An arginine on a short helix, flanked by an aspartate and a glutamate, marked the site where a nanobody met its target, a DUF5615 domain-containing protein from Alphaproteobacteria. All the structures and binding effects described here were computed, and none was measured.

The target sequence: MKFLVDAQLPPGLCDWLREKGHEAIHVRDLGEQVFTDIRIAQILEAEQSILLSKDEDFVTLRLPDRFAFLWLRCGNISNRGLAAWLELEWVSVERRLDAGARFITLR

The starting nanobody: QVQLQESGGGLVQPGGSLRLSCAASGSTFSSYSLGWYRQPPGKQREWVATIIKSGSTFYADSVKGRFAISRDNAKNTVYLQMNDLKPEDTAVYYCNANLMVDDSWGQGTQVTVSS

The two are predicted to dock like this:
């Protein structure tokens, strides 16, 4: 699967996703100076990528089914804590995405 | 935690080749994901290629088929072989080493592709 990792998440999450067998790019690495949420939504649609973000604004922007969204509701968490938390949930998340889920919320 | 130094940049004609090297010191190299980034004149830095801990490689679309990333863990070195160079490849090239908790950048090496 192909993921786009939002600016609030660590760039190292891209390498974690690659170790899980996926493609990933971080928003800061797309070569554009400023990203609006509207521009990010356009990129997600064009690339058919899955958004990884903590930002609830994309709940509305993805409607009716513009792109798949994995919404991380983890609050203030260290990068080590984020990695451990995702590791625990990841088999379930992958199975749901493979089955065609387009919106997943993790707490 | 890891210190990175790029080398191998220079001036090359269109269609030419260069090999960039990035030497690492100070930390366990084999645990890092390693990447190359570039900053063209007047533009934002952009991702070029990544080699992850397991050895799998990933490329930006603009360089696929022309560039090859590799690593030598015994020498603590990552390489970027750049073939069929174009003027749009002109940039400062940066090496990056990444662990989830931390990342490190080199100082950059200039690549200029000009007639």
């Amino acid at each position: 699967m192909k993921f786009l990792v939002d600016a609030q998440l660590p760039p190292g999450l891209c390498d974690w996703l690659r170790e899980k067998g996926h493609e990933a790019i971080h928003v800061r690495d797309l070569g554009e100076q400023v990203f609006t949420d509207i521009r990010i939504a356009q990129i997600l649609e064009a690339e058919q990528s899955i958004l990884l973000s903590k930002d609830e604004d994309f709940v509305t922007l993805r409607l009716p089914d513009r792109f798949a969204f994995l919404w991380l509701r983890c609050g203030n968490i260290s990068n080590r804590g984020l990695a451990a938390w995702l590791e625990l949930e990841w088999v379930s998340v992958e199975r749901r995405l493979d089955a065609g889920a387009r919106f997943i919320t993790l707490r | 935690q890891v210190q990175l130094q790029e080398s191998g940049g220079g001036l090359v004609q269109p269609g030419g080749s260069l090999r960039l090297s990035c030497a690492a010191s100070g930390s366990t190299f084999s645990s890092y994901s390693l990447g190359w980034y570039r900053q063209p004149p007047g533009k934002q830095r952009e991702w070029v290629a990544t080699i992850i801990k397991s050895g799998s490689t990933f490329y930006a679309d603009s360089v696929k088929g022309r560039f090859a990333i590799s690593r030598d863990n015994a020498k603590n070195t990552v390489y970027l072989q750049m073939n069929d160079l174009k003027p749009e490849d002109t940039a400062v090239y940066y090496c990056n080493a990444n662990l989830m908790v931390d990342d490190s950048w080199g100082q950059g090496t200039q690549v200029t592709v000009s007639s």

Numbering runs sequentially along each chain, without an antibody scheme. The arginine was target R18, between D15 and E19, and the nanobody's CDR2 covered R18 and E19. In CDR3, M100 lay against target G12, L13, W16 and A83, while framework residues met the target loop around D29. Each mutant was compared with the parent sequence, the best design up to that point.

V101E, in CDR3, increased predicted affinity and was kept. The valine had rested against target R80, whereas the glutamate only grazed it. An acid near an arginine was plausibly favorable, although this model showed no salt bridge. Elsewhere, binder W47 traded packing against target D29 for a hydrogen bond between their backbones.

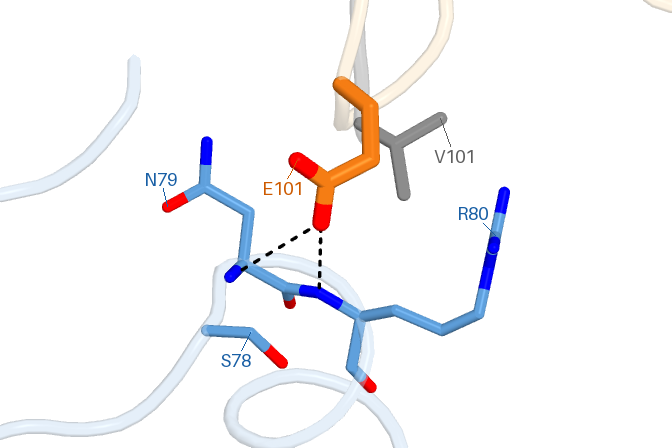
V101E beside target N79 and R80, with the old side chain in gray, the new one in orange and target residues in blue. The close-ups each come from a single predicted structure, whose polar contacts are dashed; the description keeps to bonds found in a majority of the models.

I52K/N98H ranked far worse. Binder I52 had leaned on target R18 and E19, and N98 had brushed G12 and D15, but the mutant could not be placed reliably. A lysine beside R18 may have been repelled, though the histidine could also have contributed.

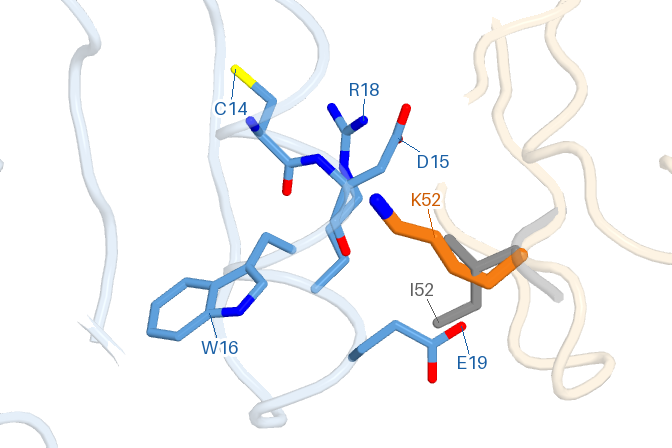
I52K, overlaid on the parent's pose, near target D15, R18 and E19.

T50E was predicted to be very harmful. The CDR2 threonine had sat against target R18, so an acid might have seemed a natural partner, yet no dependable binding mode emerged. Perhaps there was too little room for a longer, charged side chain.

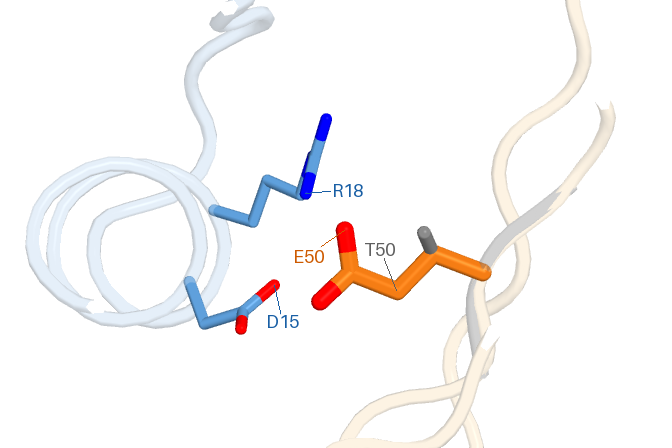
T50E, overlaid on the parent's pose, with target D15 and R18.

I52T/L99S was a better predicted binder and became the parent sequence. Binder T52 preserved the isoleucine's contacts with target R18 and E19 and added a hydrogen bond to E19, a sensible match for this polar surface. S99 only skimmed target G12, where leucine had made no steady contact, but neighboring N98 gained a hydrogen bond to the G12 backbone. Either replacement could have supplied the benefit.

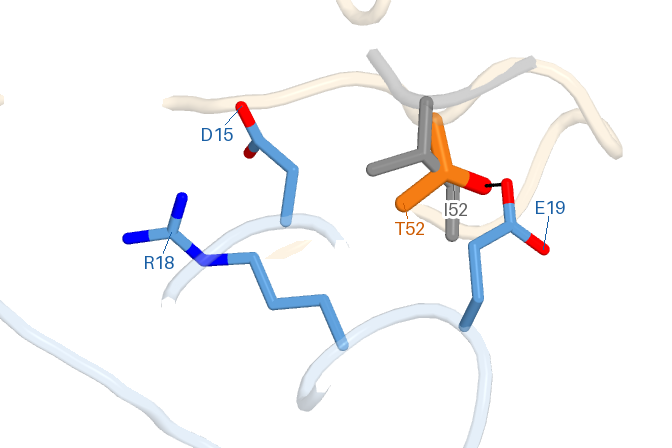
I52T beside target D15, R18 and E19.

Predicted affinity fell sharply with E101K. In the current parent sequence, binder E101 formed a salt bridge with target R80. Reversing the charge presumably turned attraction into repulsion, although the mutant gave no trustworthy structure to confirm it.

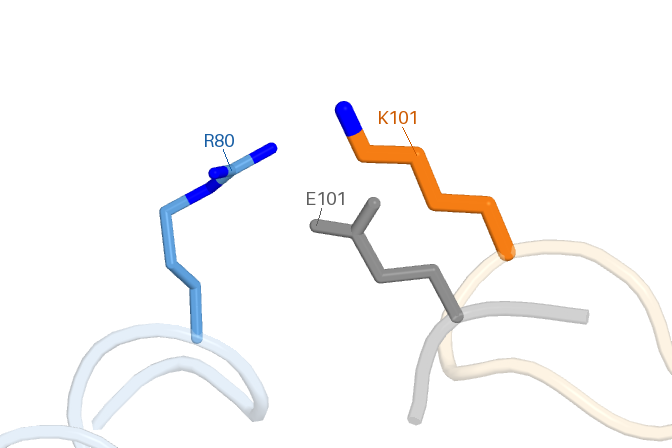
E101K, overlaid on the parent's pose, next to target R80.

S33E/T50N/S99Y/D103S was a far poorer predicted binder. Binder S33 had touched target D15, T50 had hydrogen-bonded to R18, S99 had grazed G12, and D103 had paired with R28. An acid facing D15 and the removal of a salt bridge were both plausible liabilities, but the mutant's placement was too uncertain to single out a cause.

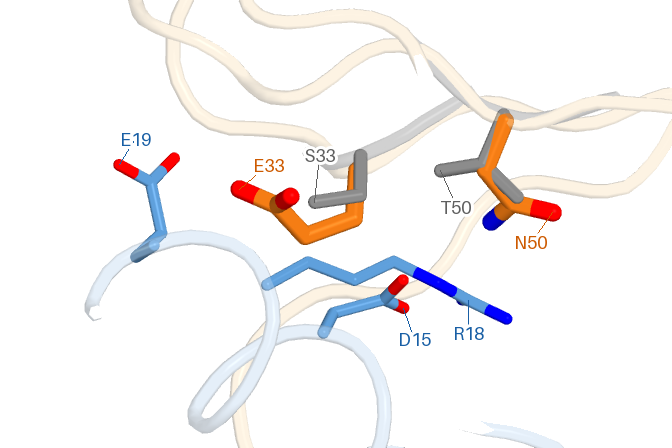
T50N and S33E, overlaid on the parent's pose, near target D15, R18 and E19.

S99N/M100I was predicted to destabilize the complex greatly. Binder position 99 stayed at the margin of target G12. Isoleucine at 100 still reached target G12, L13 and A83, but lost the methionine's contacts with P10 and N79, including a backbone hydrogen bond to N79. Framework contacts shifted too. A shorter, branched side chain may have fitted this patch poorly, though it was not tested alone.

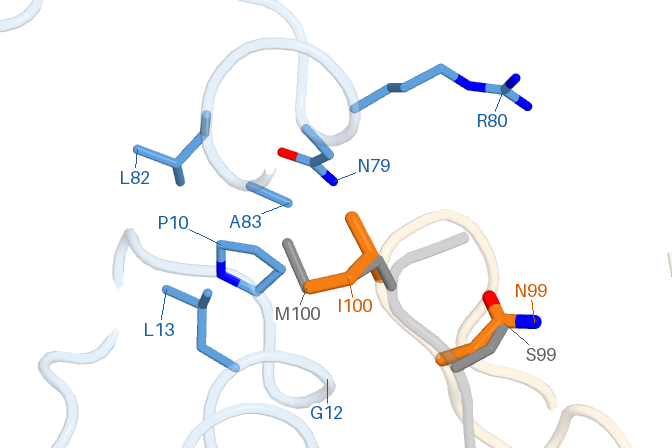
M100I and S99N among target P10, G12, L13, N79 and A83.

M100F decreased predicted affinity. The phenylalanine retained the methionine's contacts, including the backbone hydrogen bond to target N79, and also reached W16 and L82. The contacts did not explain the decline: touching more of the target was not enough.

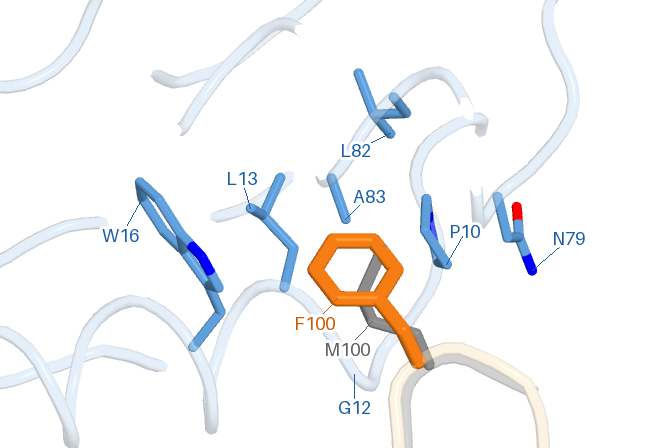
M100F against target P10, L13, W16, N79, L82 and A83.

N98R/E101V ranked better, and both replacements were carried forward. Binder N98 had hydrogen-bonded to the backbone of target G12; the longer arginine lay along P11 and G12 and formed a salt bridge with D15. Restoring valine at 101 exchanged the salt bridge to target R80 for simple packing, and the bridge from binder D103 to target R28 also disappeared. The new pairing with D15 may have outweighed those losses.

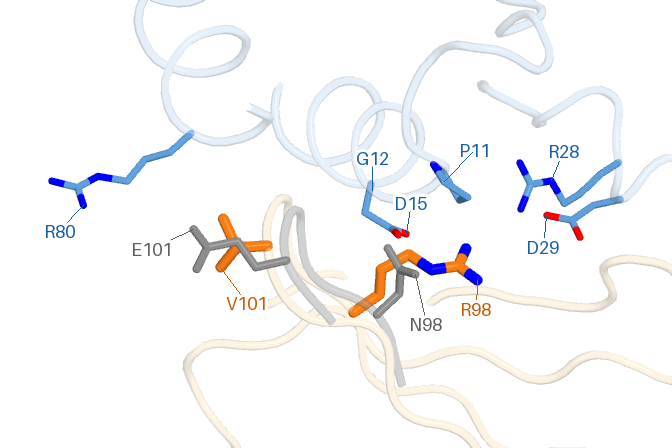
N98R and E101V with target P11, G12, D15 and R80.

S56R/T57I/S99T/M100F was predicted to stabilize the complex and became the parent sequence. Binder S56 had lacked a steady partner, but arginine lay against target E19 and G21 and hydrogen-bonded to the E19 backbone. Positions 57 and 99 still made little or no contact. F100 gave up target G12 and the N79 hydrogen bond, settling among P10, L13, W16, N79, L82, A83 and L86. Since M100F alone had ranked worse earlier, either its companions compensated for it or the ring suited the changed surroundings.

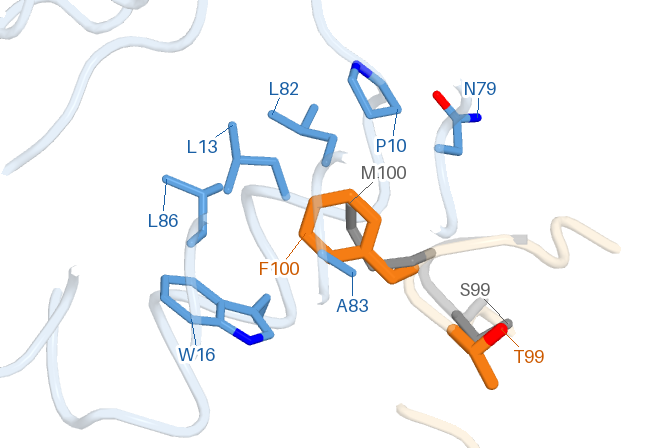
M100F and S99T near target P10, L13, W16, L82, A83 and L86.

S33A left predicted affinity about the same and was not adopted. Alanine touched target D15 as serine had, suggesting that this CDR1 hydroxyl added little.

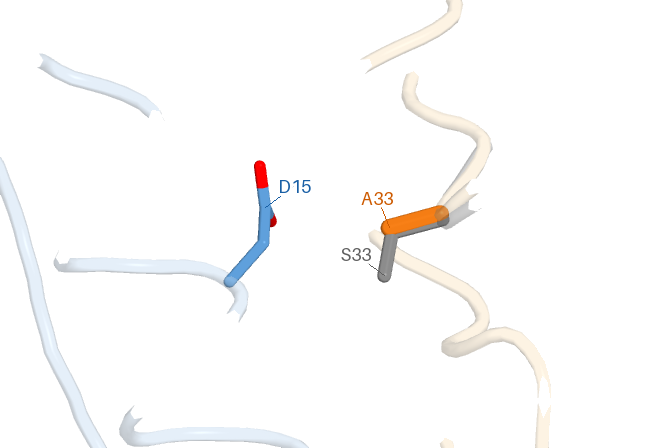
S33A beside target D15.

R56N was predicted to be harmless, with no real gain, so the arginine stayed. Asparagine lost the packing against target E19 and G21 but hydrogen-bonded to the backbones of R18 and E19. Reaching the target backbone seemed to matter more here than carrying a positive charge.

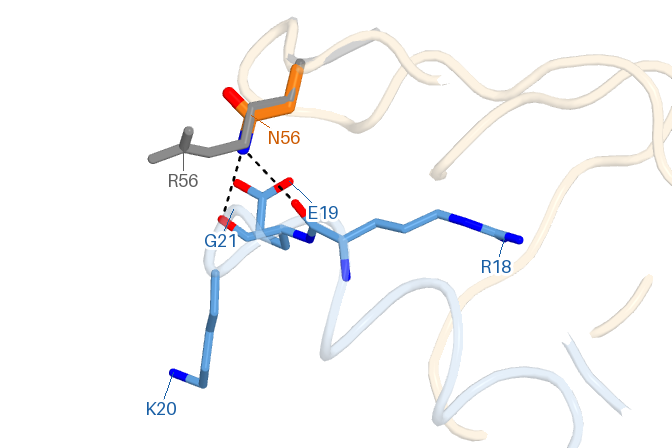
R56N alongside target R18, E19, K20 and G21.

With T28D, the ranking hardly moved, and the parent sequence stood. Neither side chain at this CDR1 position made steady contact with the target, which probably explained the tolerance.

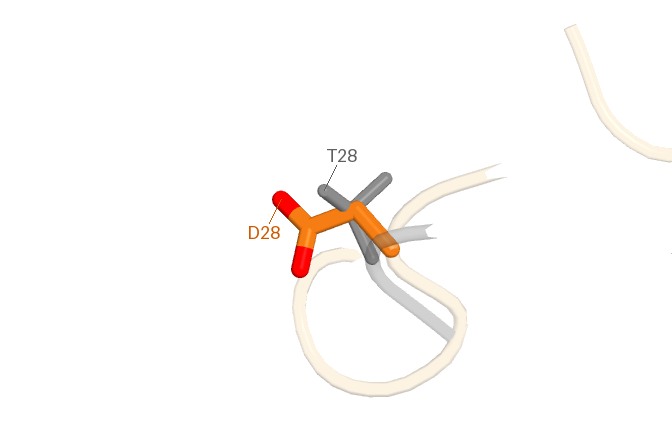
T28D, with no target residue close enough to be drawn.

F58L/F100Y greatly decreased predicted affinity. Binder F58 had spanned target R18, H22 and E23, while leucine reached only R18. Tyrosine at 100 kept target N79 and A83 but lost P10, L13, W16, L82 and L86, and binder W47 lost its backbone bond to target D29. The cost of burying a hydroxyl among hydrophobic residues may have displaced the ring, though the smaller side chain at 58 could have shared the blame.

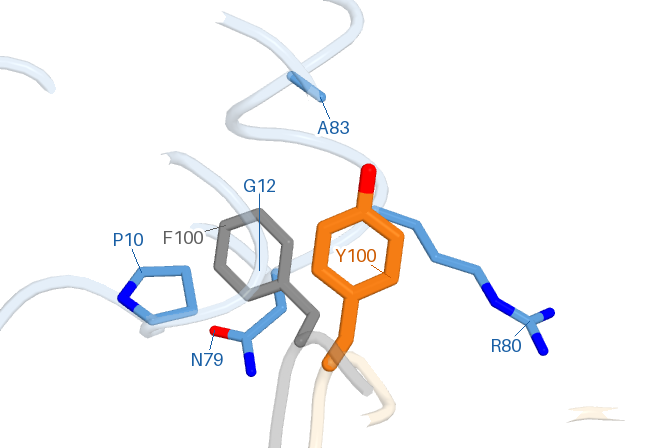
F100Y, with the parent overlaid on the mutant's pose, near target P10, G12, N79, R80 and A83.

T52S/S54E was a much poorer predicted binder. Serine at 52 kept the hydrogen bond to target E19 but, lacking threonine's methyl group, no longer nestled against R18 and E19. Binder S54 had hydrogen-bonded to E19, whereas glutamate brought a like charge close to it. Looser packing and repulsion were both likely contributors.

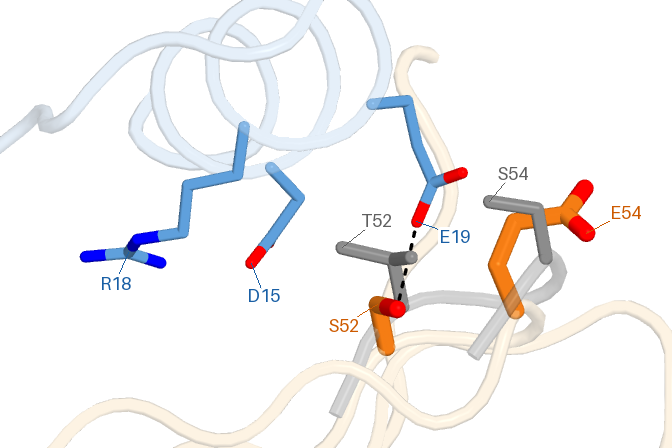
T52S and S54E facing target D15, R18 and E19.

T50S/R56I was predicted to be strongly destabilizing. Serine at 50 lost the threonine's hydrogen bond and close contact with target R18, and the nonpolar isoleucine could not reproduce the arginine's bond to the E19 backbone. Binder R98 also ended up near the like-charged target R18. Together, the replacements appeared to loosen CDR2's hold on the helix.

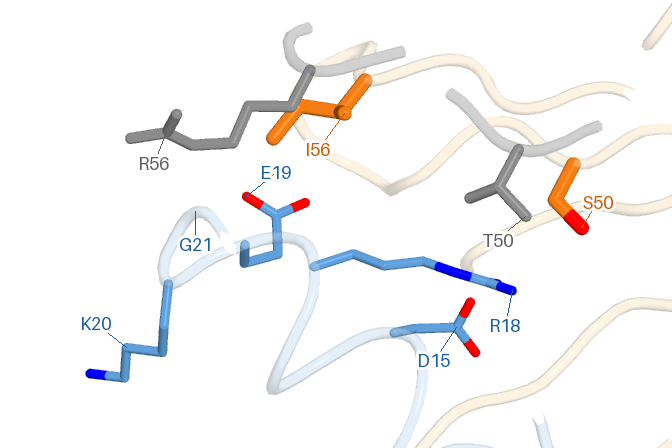
R56I and T50S near target D15, R18, E19 and G21.

T52I/R56G/I57T/F58Y ranked far worse. Isoleucine at 52 still touched target R18 and E19 but lacked the hydrogen bond to E19, and glycine at 56 made no steady contact. Position 57 stayed off the interface. Tyrosine at 58 gained a hydrogen bond to the backbone of target R18 but lost H22 and E23. That new bond apparently could not offset the combined losses.

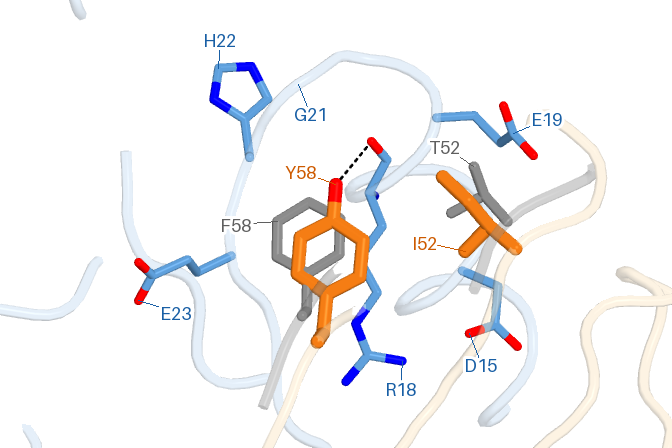
T52I and F58Y with target R18, E19, H22 and E23.

The best design overall carried I52T/S56R/T57I/N98R/L99T/M100F and ranked far better than the starting nanobody, with a confidently predicted interface.

Its sequence: QVQLQESGGGLVQPGGSLRLSCAASGSTFSSYSLGWYRQPPGKQREWVATITKSGRIFYADSVKGRFAISRDNAKNTVYLQMNDLKPEDTAVYYCNARTFVDDSWGQGTQVTVSS

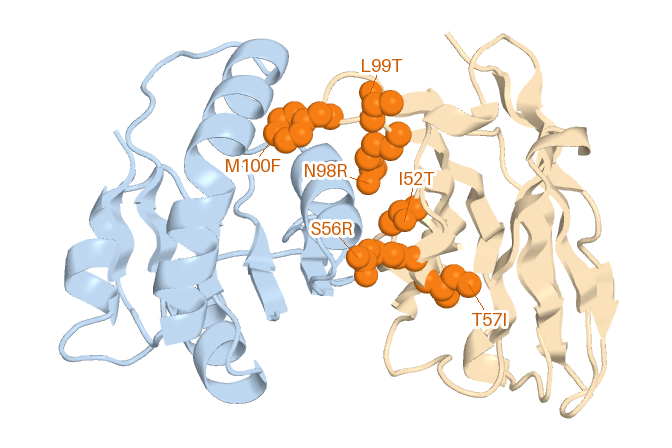
The whole final complex, with the target in pale blue, the binder in pale orange and side chains that differ from the start as orange spheres.

Against this target, the predictions favored a binder that met the charged face of the helix with well-fitted polar groups. That meant threonines at 50 and 52 for target R18 and E19, serine at 54 for E19, a hydrogen-bond donor such as arginine or asparagine at 56, and arginine at 98 for D15. Binder F58 and W47 supplied aromatic packing around R18. The hydrophobic patch around target L13, W16 and A83 called for a large nonpolar side chain at binder position 100, methionine or phenylalanine depending on context, while valine or glutamate at 101 suited target R80.

The predictions disfavored glutamate at binder position 50 and lysine at 101. With less certainty, because these replacements came in groups, they also argued against acids at 33 and 54, isoleucine or tyrosine at 100, replacing F58, and trimming the threonines at 50 and 52 to serine.